# Side-chain swaps in a nanobody against a Microviridae nonstructural protein

Target, a nonstructural protein from unclassified Microviridae (possibly one domain of it): MIKNIYSVFDKRAQLFCAPFYSVNDQTALRDFTRAANDKDSDINRYSLDYSLYYIGSFDDESGHISTDVQRRHVADAFQLVAPPEVRENALSDDPPIQPRAFG

Starting nanobody: QVQLQESGGGLVQAGGSLRLSCAASGHTDDDYIFGWFRQAPGKEREFVGAILLLNDSPSYADSVKDRFTISRDNAKNTVYLEMNNLKPEDTAVYYCAARSIFDLTSDPSKWYQYWGQGTQVTVSS

Computed backbone of the complex, before any changes:
């Protein structure tokens, strides 16, 4: 079975958080929206700094991890906070490309 | 398509309470955020509070957070705004609004996709 892998990019740290599995973009977005609206989370407090990405897949029969040529942006946290935060001129900080990993 | 209908507005004396309802039709699941807004004559519409249905997590504008409570009835697709200790400054038309969590619009003025017609709340001194 192929499992989709997502992660949240922290623009201030320039690092991806621990990856997690989700069935598809909608289920990943549901979880990200919950985090973005949790008043105790950094994603809520600093919603301009976090973005959700699809980063690859895992095949649980072969043990292989596959990554797309380019990571796919799914959503920015500020788009999901209610009410939306006032957006300043945010810098576009695409994450660095990382070497492909094979299991 | 979601349709929203507010009810429960009226005239109340300062210090009193009102409970507004926002009934949703068009089969709204838990993948929505509901918001309450208000607009006084001659002023811009302002945010009052919101609730994320996924975990019943409410948030409030600072001006109302100690007096207003947002809740929902899981069985009836209805979101409530309980307003206590009302002040004349709370006089406004109150609007219910909703947004799908899957809508990725970044423009704040279009963030909510669906709006009710509004209900008048008048607080006399």
């Amino acid at each position: 079975m192929i499992k989709n892998i997502y992660s949240v990019f922290d623009k201030r740290a320039q690092l991806f958080c621990a990856p997690f599995y989700s069935v598809n973009d909608q289920t990943a977005l549901r979880d990200f929206t919950r985090a973005a609206n949790d008043k105790d989370s950094d994603i809520n407090r600093y919603s301009l700094d976090y973005s959700l990405y699809y980063i690859g897949s895992f095949d649980d029969e072969s043990g292989h991890i596959s990554t797309d040529v380019q990571r796919r942006h799914v959503a920015d946290a500020f788009q999901l906070v209610a009410p939306p935060e006032v957006r300043e001129n945010a810098l576009s900080d695409d994450p660095p490309i990382q070497p492909r990993a094979f299991g | 398509q979601v349709q929203l209908q507010e009810s429960g507005g009226g005239l109340v004396q300062a210090g009193g309470s009102l409970r507004l309802s926002c009934a949703a039709s068009g089969h709204t699941d838990d993948d929505y955020i509901f918001g309450w807004f208000r607009q006084a004559p001659g002023k811009e519409r302002e945010f009052v509070g919101a609730i994320l249905l996924l975990n019943d997590s409410p948030s409030y504008a600072d001006s109302v957070k100690d007096r207003f409570t947002i809740s929902r009835d899981n069985a009836k697709n209805t979101v409530y705004l309980e307003m206590n200790n009302l002040k004349p400054e709370d006089t406004a038309v109150y609007y219910c609004a909703a947004r799908s969590i899957f809508d990725l619009t970044s423009d704040p003025s279009k963030w909510y996709q669906y709006w009710g017609q509004g209900t008048q709340v008048t607080v006399s001194s």

The site spanned a helical stretch of the target, Q26 to N37, and a segment from A75 to P84. The nanobody's D31 (CDR1), L52 and L54 (CDR2), and I101 and F102 (CDR3) met the first. R99, L104 and W111 (CDR3), S59 (CDR2) and framework F47 met the second.

All structures and binding changes here were computed, not measured. Numbering is sequential along each chain, with no antibody scheme. Every swap was made in the nanobody and compared with the parent, the best design up to that point.

## CDR3 and CDR1 across the site

The I101L, P108D variant was predicted to be far less able to bind. I101 had rested against target R30 and T33, while P108 had no steady contact, and the variant could not be placed reliably. Leucine branches differently from isoleucine, and aspartate adds charge while freeing the CDR3 backbone, so either could have been responsible.

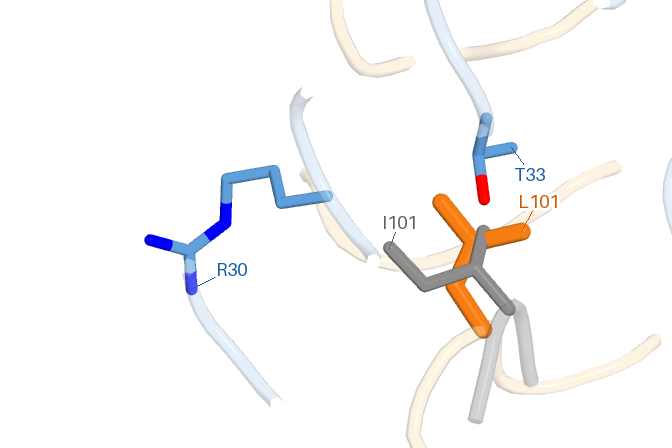
I101L by target R30 and T33, overlaid on the parent's pose, with the old side chain gray, the new one orange and target residues blue. Here and below, any dashes link polar atoms that lie close in one sampled model; only those that persist from model to model count as bonds in the text.

With T105N in CDR3, predicted affinity was about unchanged, and the parent stayed. Both small polar side chains only grazed target Q79. The nanobody's L104 and W111 lost their hydrogen bonds to Q79, while W111 gained packing on target F78, perhaps an even trade.

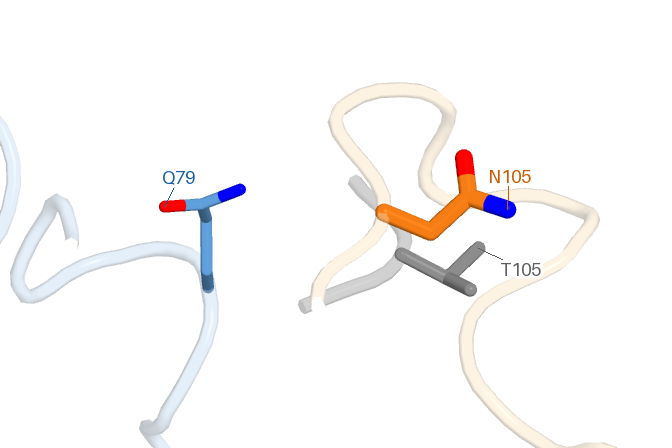
T105N beside target Q79.

F102L with W111V was predicted to reduce affinity sharply. F102 had covered target Q26 and L29, and W111 had lain along target Q79, L80, A82 and P84, hydrogen bonding to the Q79 backbone. No dependable pose remained. Both swaps removed a broad ring, and valine also lacks tryptophan's side-chain donor.

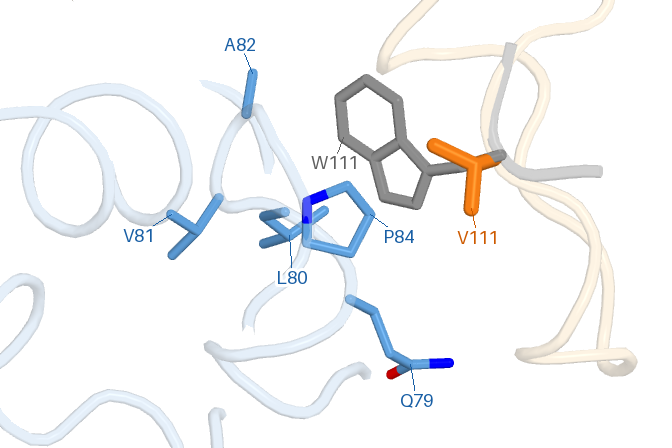
W111V overlaid on the parent's pose, near target Q79, L80, A82 and P84.

Under D31I and R99E, the modelled interface became much weaker, with no trustworthy pose. D31 had formed a salt bridge with target R30, which isoleucine cannot do. R99 had bonded to the backbone of target Q79, and a shorter, oppositely charged glutamate seemed a poor substitute. Their effects could not be separated.

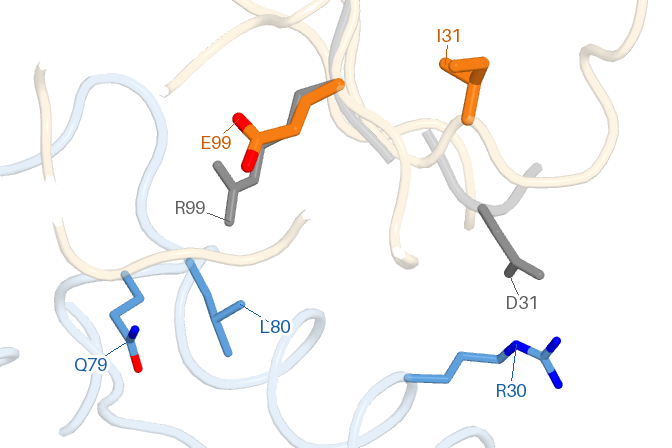
R99E and D31I overlaid on the parent's pose, with target R30, Q79 and L80.

The I101N, S106N variant's computed affinity was far below the parent's, and its placement was uncertain. S106 had only brushed target Q79, so I101 was the likelier culprit: a polar amide would be a poor match for the carbon-rich parts of target R30 and T33.

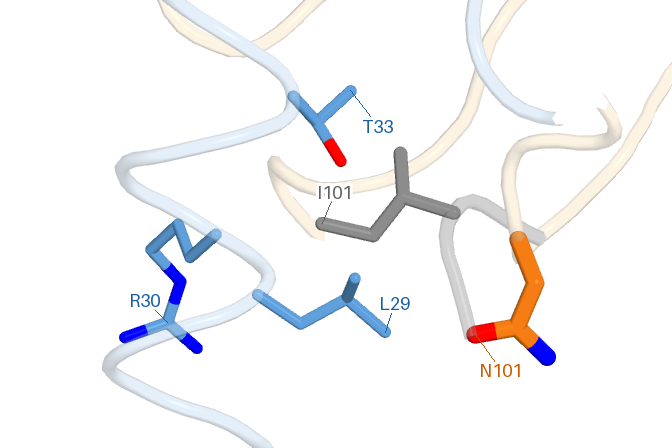
I101N overlaid on the parent's pose, facing target L29, R30 and T33.

By prediction, D31W with W111V made binding much weaker. The pair removed the acid that met target R30 and the ring that lay along target Q79 to P84, and no convincing pose emerged. W111V had now featured in two large losses, although never alone.

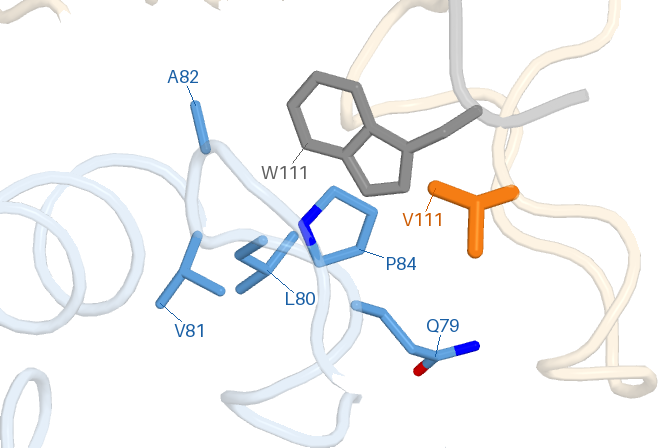
W111V near target Q79, V81, A82 and P84.

## The CDRs along the Q26 to N37 stretch

The S57N, D103Y variant was predicted to be better able to bind, and it became the parent. In CDR2, S57 had hardly reached target N37, whereas the longer asparagine hydrogen bonded to its backbone. Position 103 had no steady contact before or after. Nearby, L104 gained packing on target Q79, and T105 took over its hydrogen bond to that residue. The new N57 bond was a plausible contributor, but it was not isolated.

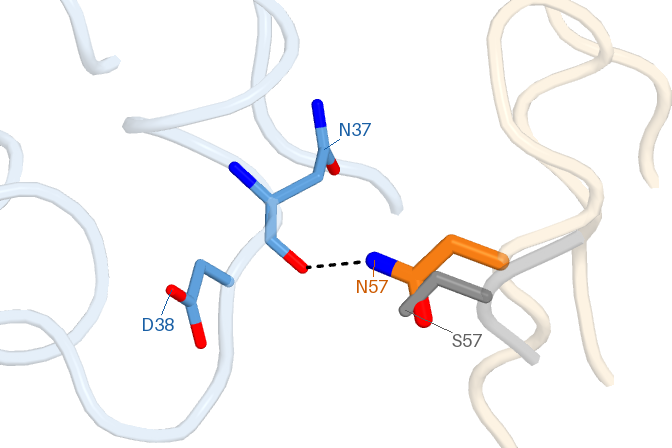
S57N next to target N37 and D38.

Once F102Y and Y112M were in, computed affinity was higher, and both were kept. Tyrosine preserved the ring packing on target Q26 and L29 and added a hydrogen bond to target R30, as its hydroxyl allows. Position 112 lost a faint touch on target A82, and S59 lost its bond to that residue's backbone. Y102 offered the more visible explanation, though the swaps came together.

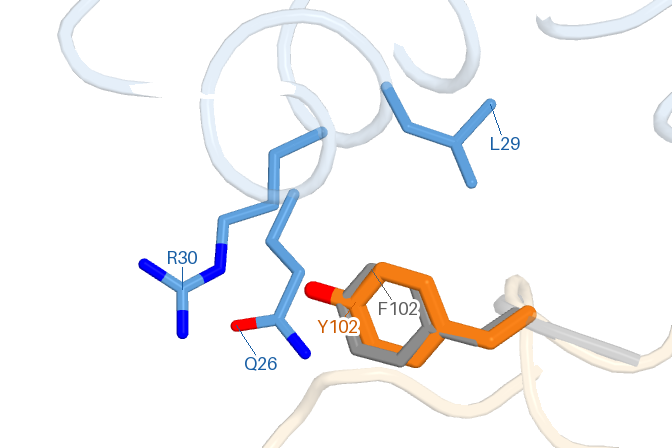
F102Y among target Q26, L29 and R30.

L52N with I101W was predicted to reduce affinity greatly, leaving no reliable pose. L52 had lain against target T33, R34 and N37, next to I101 on target R30 and T33. Asparagine gave up hydrophobic surface, and tryptophan may have been too bulky. Leucine, asparagine and tryptophan had all fared badly at 101, hinting at a shape-specific fit, but each had a companion swap.

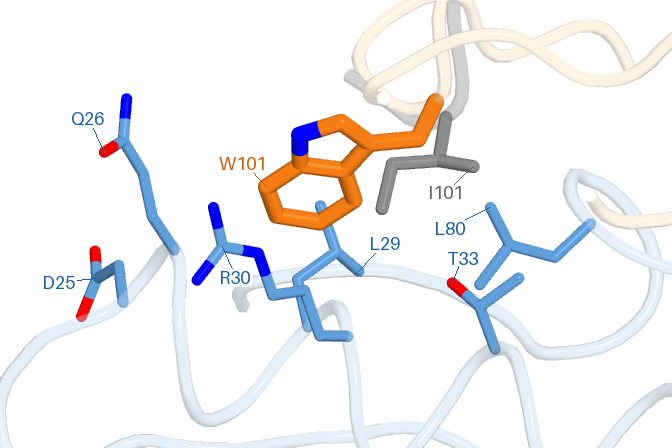
I101W overlaid on the parent's pose, with target L29, R30, T33 and L80.

Under T28I, the predicted interface became weaker. Neither side chain at this CDR1 position held a contact with the target, yet packing was lost between L52 and target R34, L54 and target T33, and L104 and target Q79. A change in loop shape was possible, but the contacts did not reveal the cause.

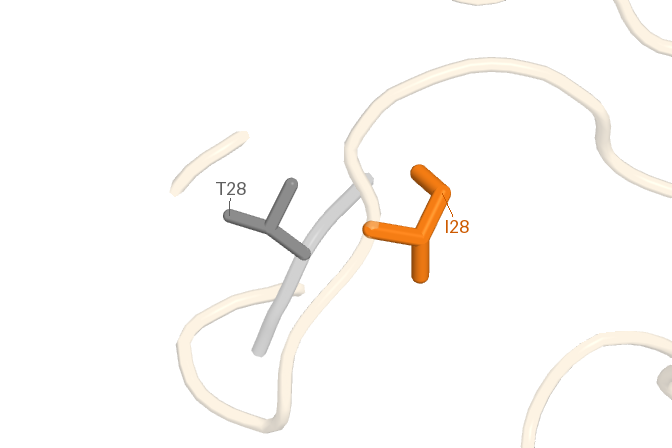
T28I with the parent laid onto the new pose and no target residue close enough to draw.

## CDR3 and CDR2 around the A75 to P84 segment

The P108Y, W111Y variant's modelled affinity was lower than the parent's. P108 had by now settled against target P84 and V86, and tyrosine kept only P84. Y111 also reached P84 but lost tryptophan's packing on target V81 and A82, and its hydrogen bond went to the V81 backbone instead of Q79. S59 regained its bond to target A82, while N55 lost packing on target R34. An aromatic ring alone apparently did not replace tryptophan, though losing proline's rigidity may also have mattered.

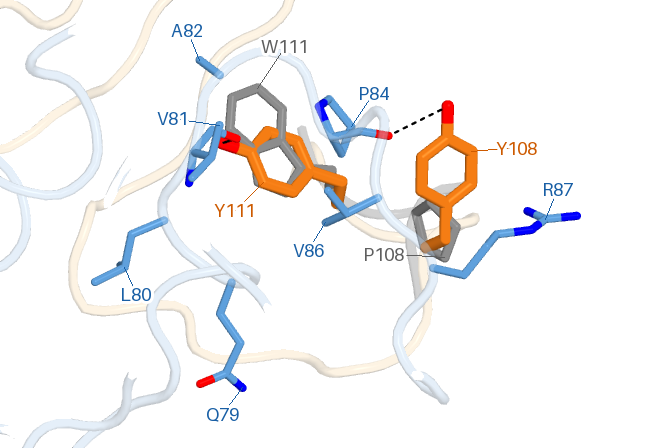
W111Y and P108Y along target Q79, V81, A82, P84 and V86.

On the prediction, L52I with L104Q made binding far weaker. I52 kept target N37 but lost T33 and R34, and Q104 kept target A75 but lost Q79. N55 also came off target R34, and W111 off target V81. Both parts of the site lost packing, suggesting that leucine's shape at 52, its hydrophobicity at 104, or both were important.

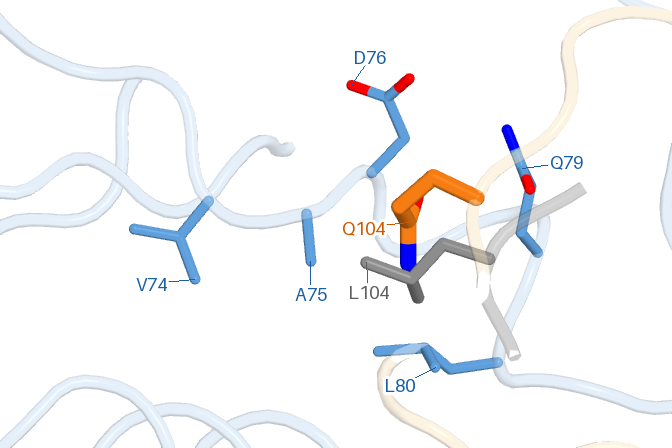
L104Q near target A75, D76, Q79 and L80.

The L52T, S59G variant was predicted to be less able to bind. T52 touched and hydrogen bonded to target N37 but no longer reached T33 or R34. S59 had skimmed target K39 and A82, and glycine skimmed only K39. N55 traded packing on target R34 for a bond to its backbone, and N57 gained packing on target N37 and K39. These gains apparently fell short of replacing leucine's coverage, though glycine may also have loosened CDR2.

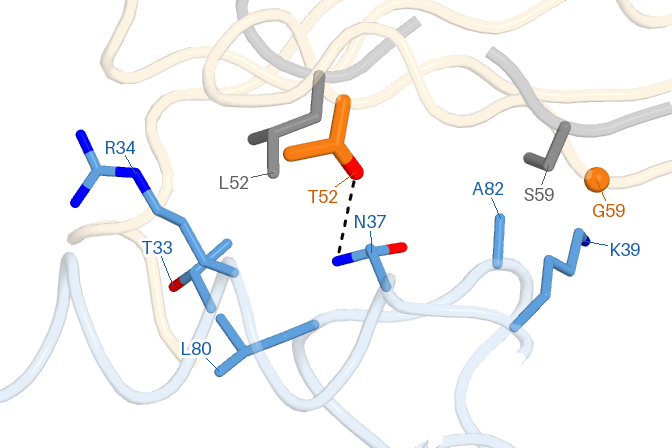
L52T and S59G with target T33, R34, N37, K39 and A82.

With I33V and S59P, computed affinity was much lower and the pose uncertain. I33 in CDR1 had only just met target L80, and S59 only just met target K39 and A82, so lost contacts explained little. Proline restricts the backbone and removes its NH, which could have distorted CDR2.

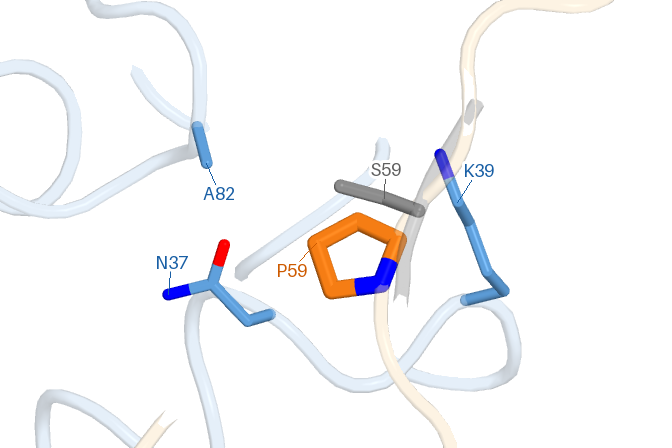
S59P near target N37, K39 and A82.

## The CDR1 and CDR3 faces of the interface

D31W with M112V was predicted to enhance affinity, and this became the parent. Tryptophan gave up the salt bridge to target R30 but spread across R30, T33 and R34; a flat indole can lie well against arginine side chains. Position 112 still had no steady contact. F37 gained packing on target P83 and R99 on target Q79, and N55 bonded to the target N37 backbone, while L52 and L54 ceded some helix contacts. The result suggested that W111V had driven the earlier loss with D31W, although the parent had since changed.

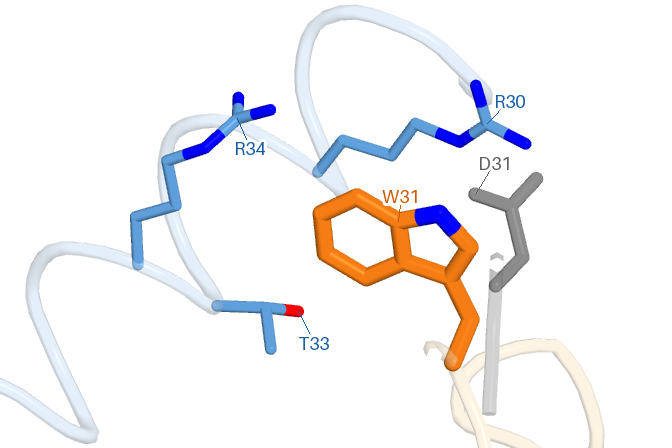
D31W against target R30, T33 and R34.

Under W31R and R99M, the predicted interface became far weaker, with no credible pose. Arginine at 31 would bring positive charge toward target R30 and R34, where the ring had been. Methionine at 99 could not donate arginine's hydrogen bond to the target Q79 backbone. Either might have sufficed.

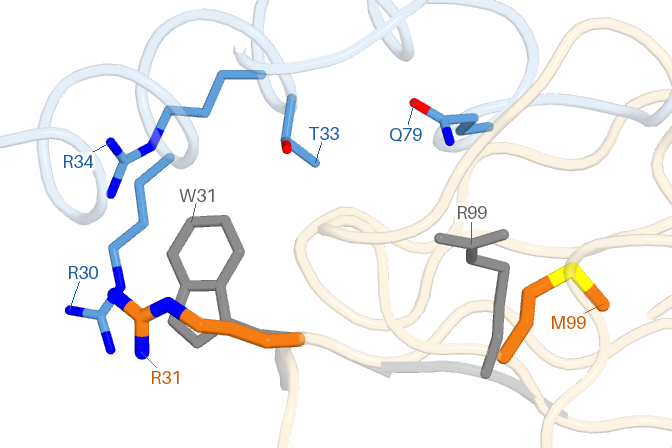
W31R and R99M overlaid on the parent's pose, with target R30, T33, R34 and Q79.

The W31D, Y102F variant, which restored two starting residues, had lower computed affinity than the parent. D31 recovered the salt bridge to target R30 but lost the ring's packing, and F102 still covered target Q26 and L29 without bonding to R30. The pose shifted: L52 and L54 gained helix contacts, while I33, F37 and N55 lost their hold on target L80, P83 and N37, respectively. This supported W31 and Y102 as a pair.

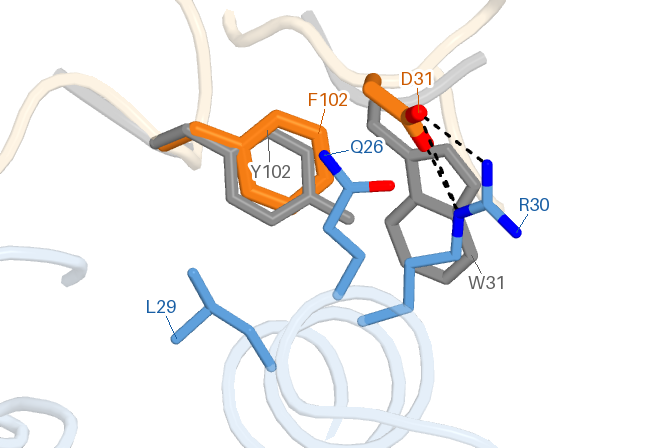
Y102F and W31D by target Q26, L29 and R30, with the parent laid onto the new pose.

By prediction, S109F made binding stronger, and it was kept. This CDR3 serine had made no steady contact, whereas phenylalanine settled against target F78, P84 and L91. As a lone swap, it pointed directly to the value of covering that hydrophobic patch.

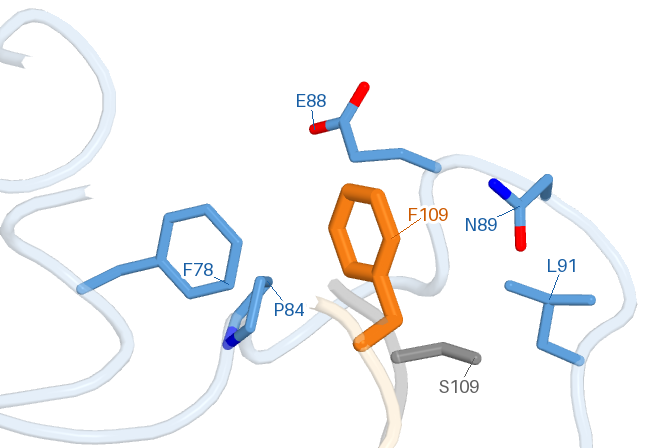
S109F with target F78, P84 and L91, with the parent laid onto the new pose.

## The whole interface

That variant was the best overall, carrying D31W, S57N, F102Y, D103Y, S109F and Y112V. It was predicted to bind far better than the start, with a confidently modelled interface.

Final nanobody: QVQLQESGGGLVQAGGSLRLSCAASGHTDDWYIFGWFRQAPGKEREFVGAILLLNDNPSYADSVKDRFTISRDNAKNTVYLEMNNLKPEDTAVYYCAARSIYYLTSDPFKWVQYWGQGTQVTVSS

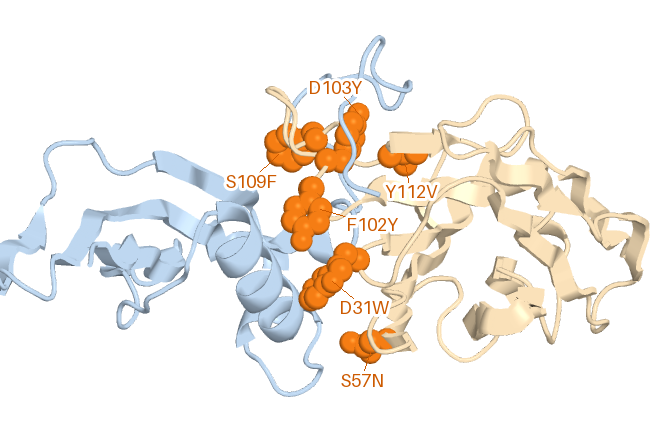
The final complex, with the target pale blue, the nanobody pale orange and side chains that differ from the start as orange spheres.

On the target's helical stretch, the predictions favored broad packing with well-placed hydrogen bonds. That meant tryptophan at nanobody position 31 over target R30, T33 and R34, tyrosine at 102 over target Q26 and L29 and bonded to R30, leucine at 52 and isoleucine at 101. Asparagines at 55 and 57 bonded to the target N37 backbone.

Along target A75 to L91, they favored arginine at 99 and tryptophan at 111 to bond with the Q79 backbone, leucine at 104, proline at 108, and phenylalanine at 109 for the hydrophobic patch. Framework F37 and F47 supported target P83.

The predictions argued against smaller residues at 111, replacing I101, L52 or R99, a polar residue at 104, positive charge at 31, glycine or proline at 59, and isoleucine at 28. Apart from T28I, those warnings came from paired swaps, so they remained inferences about each position.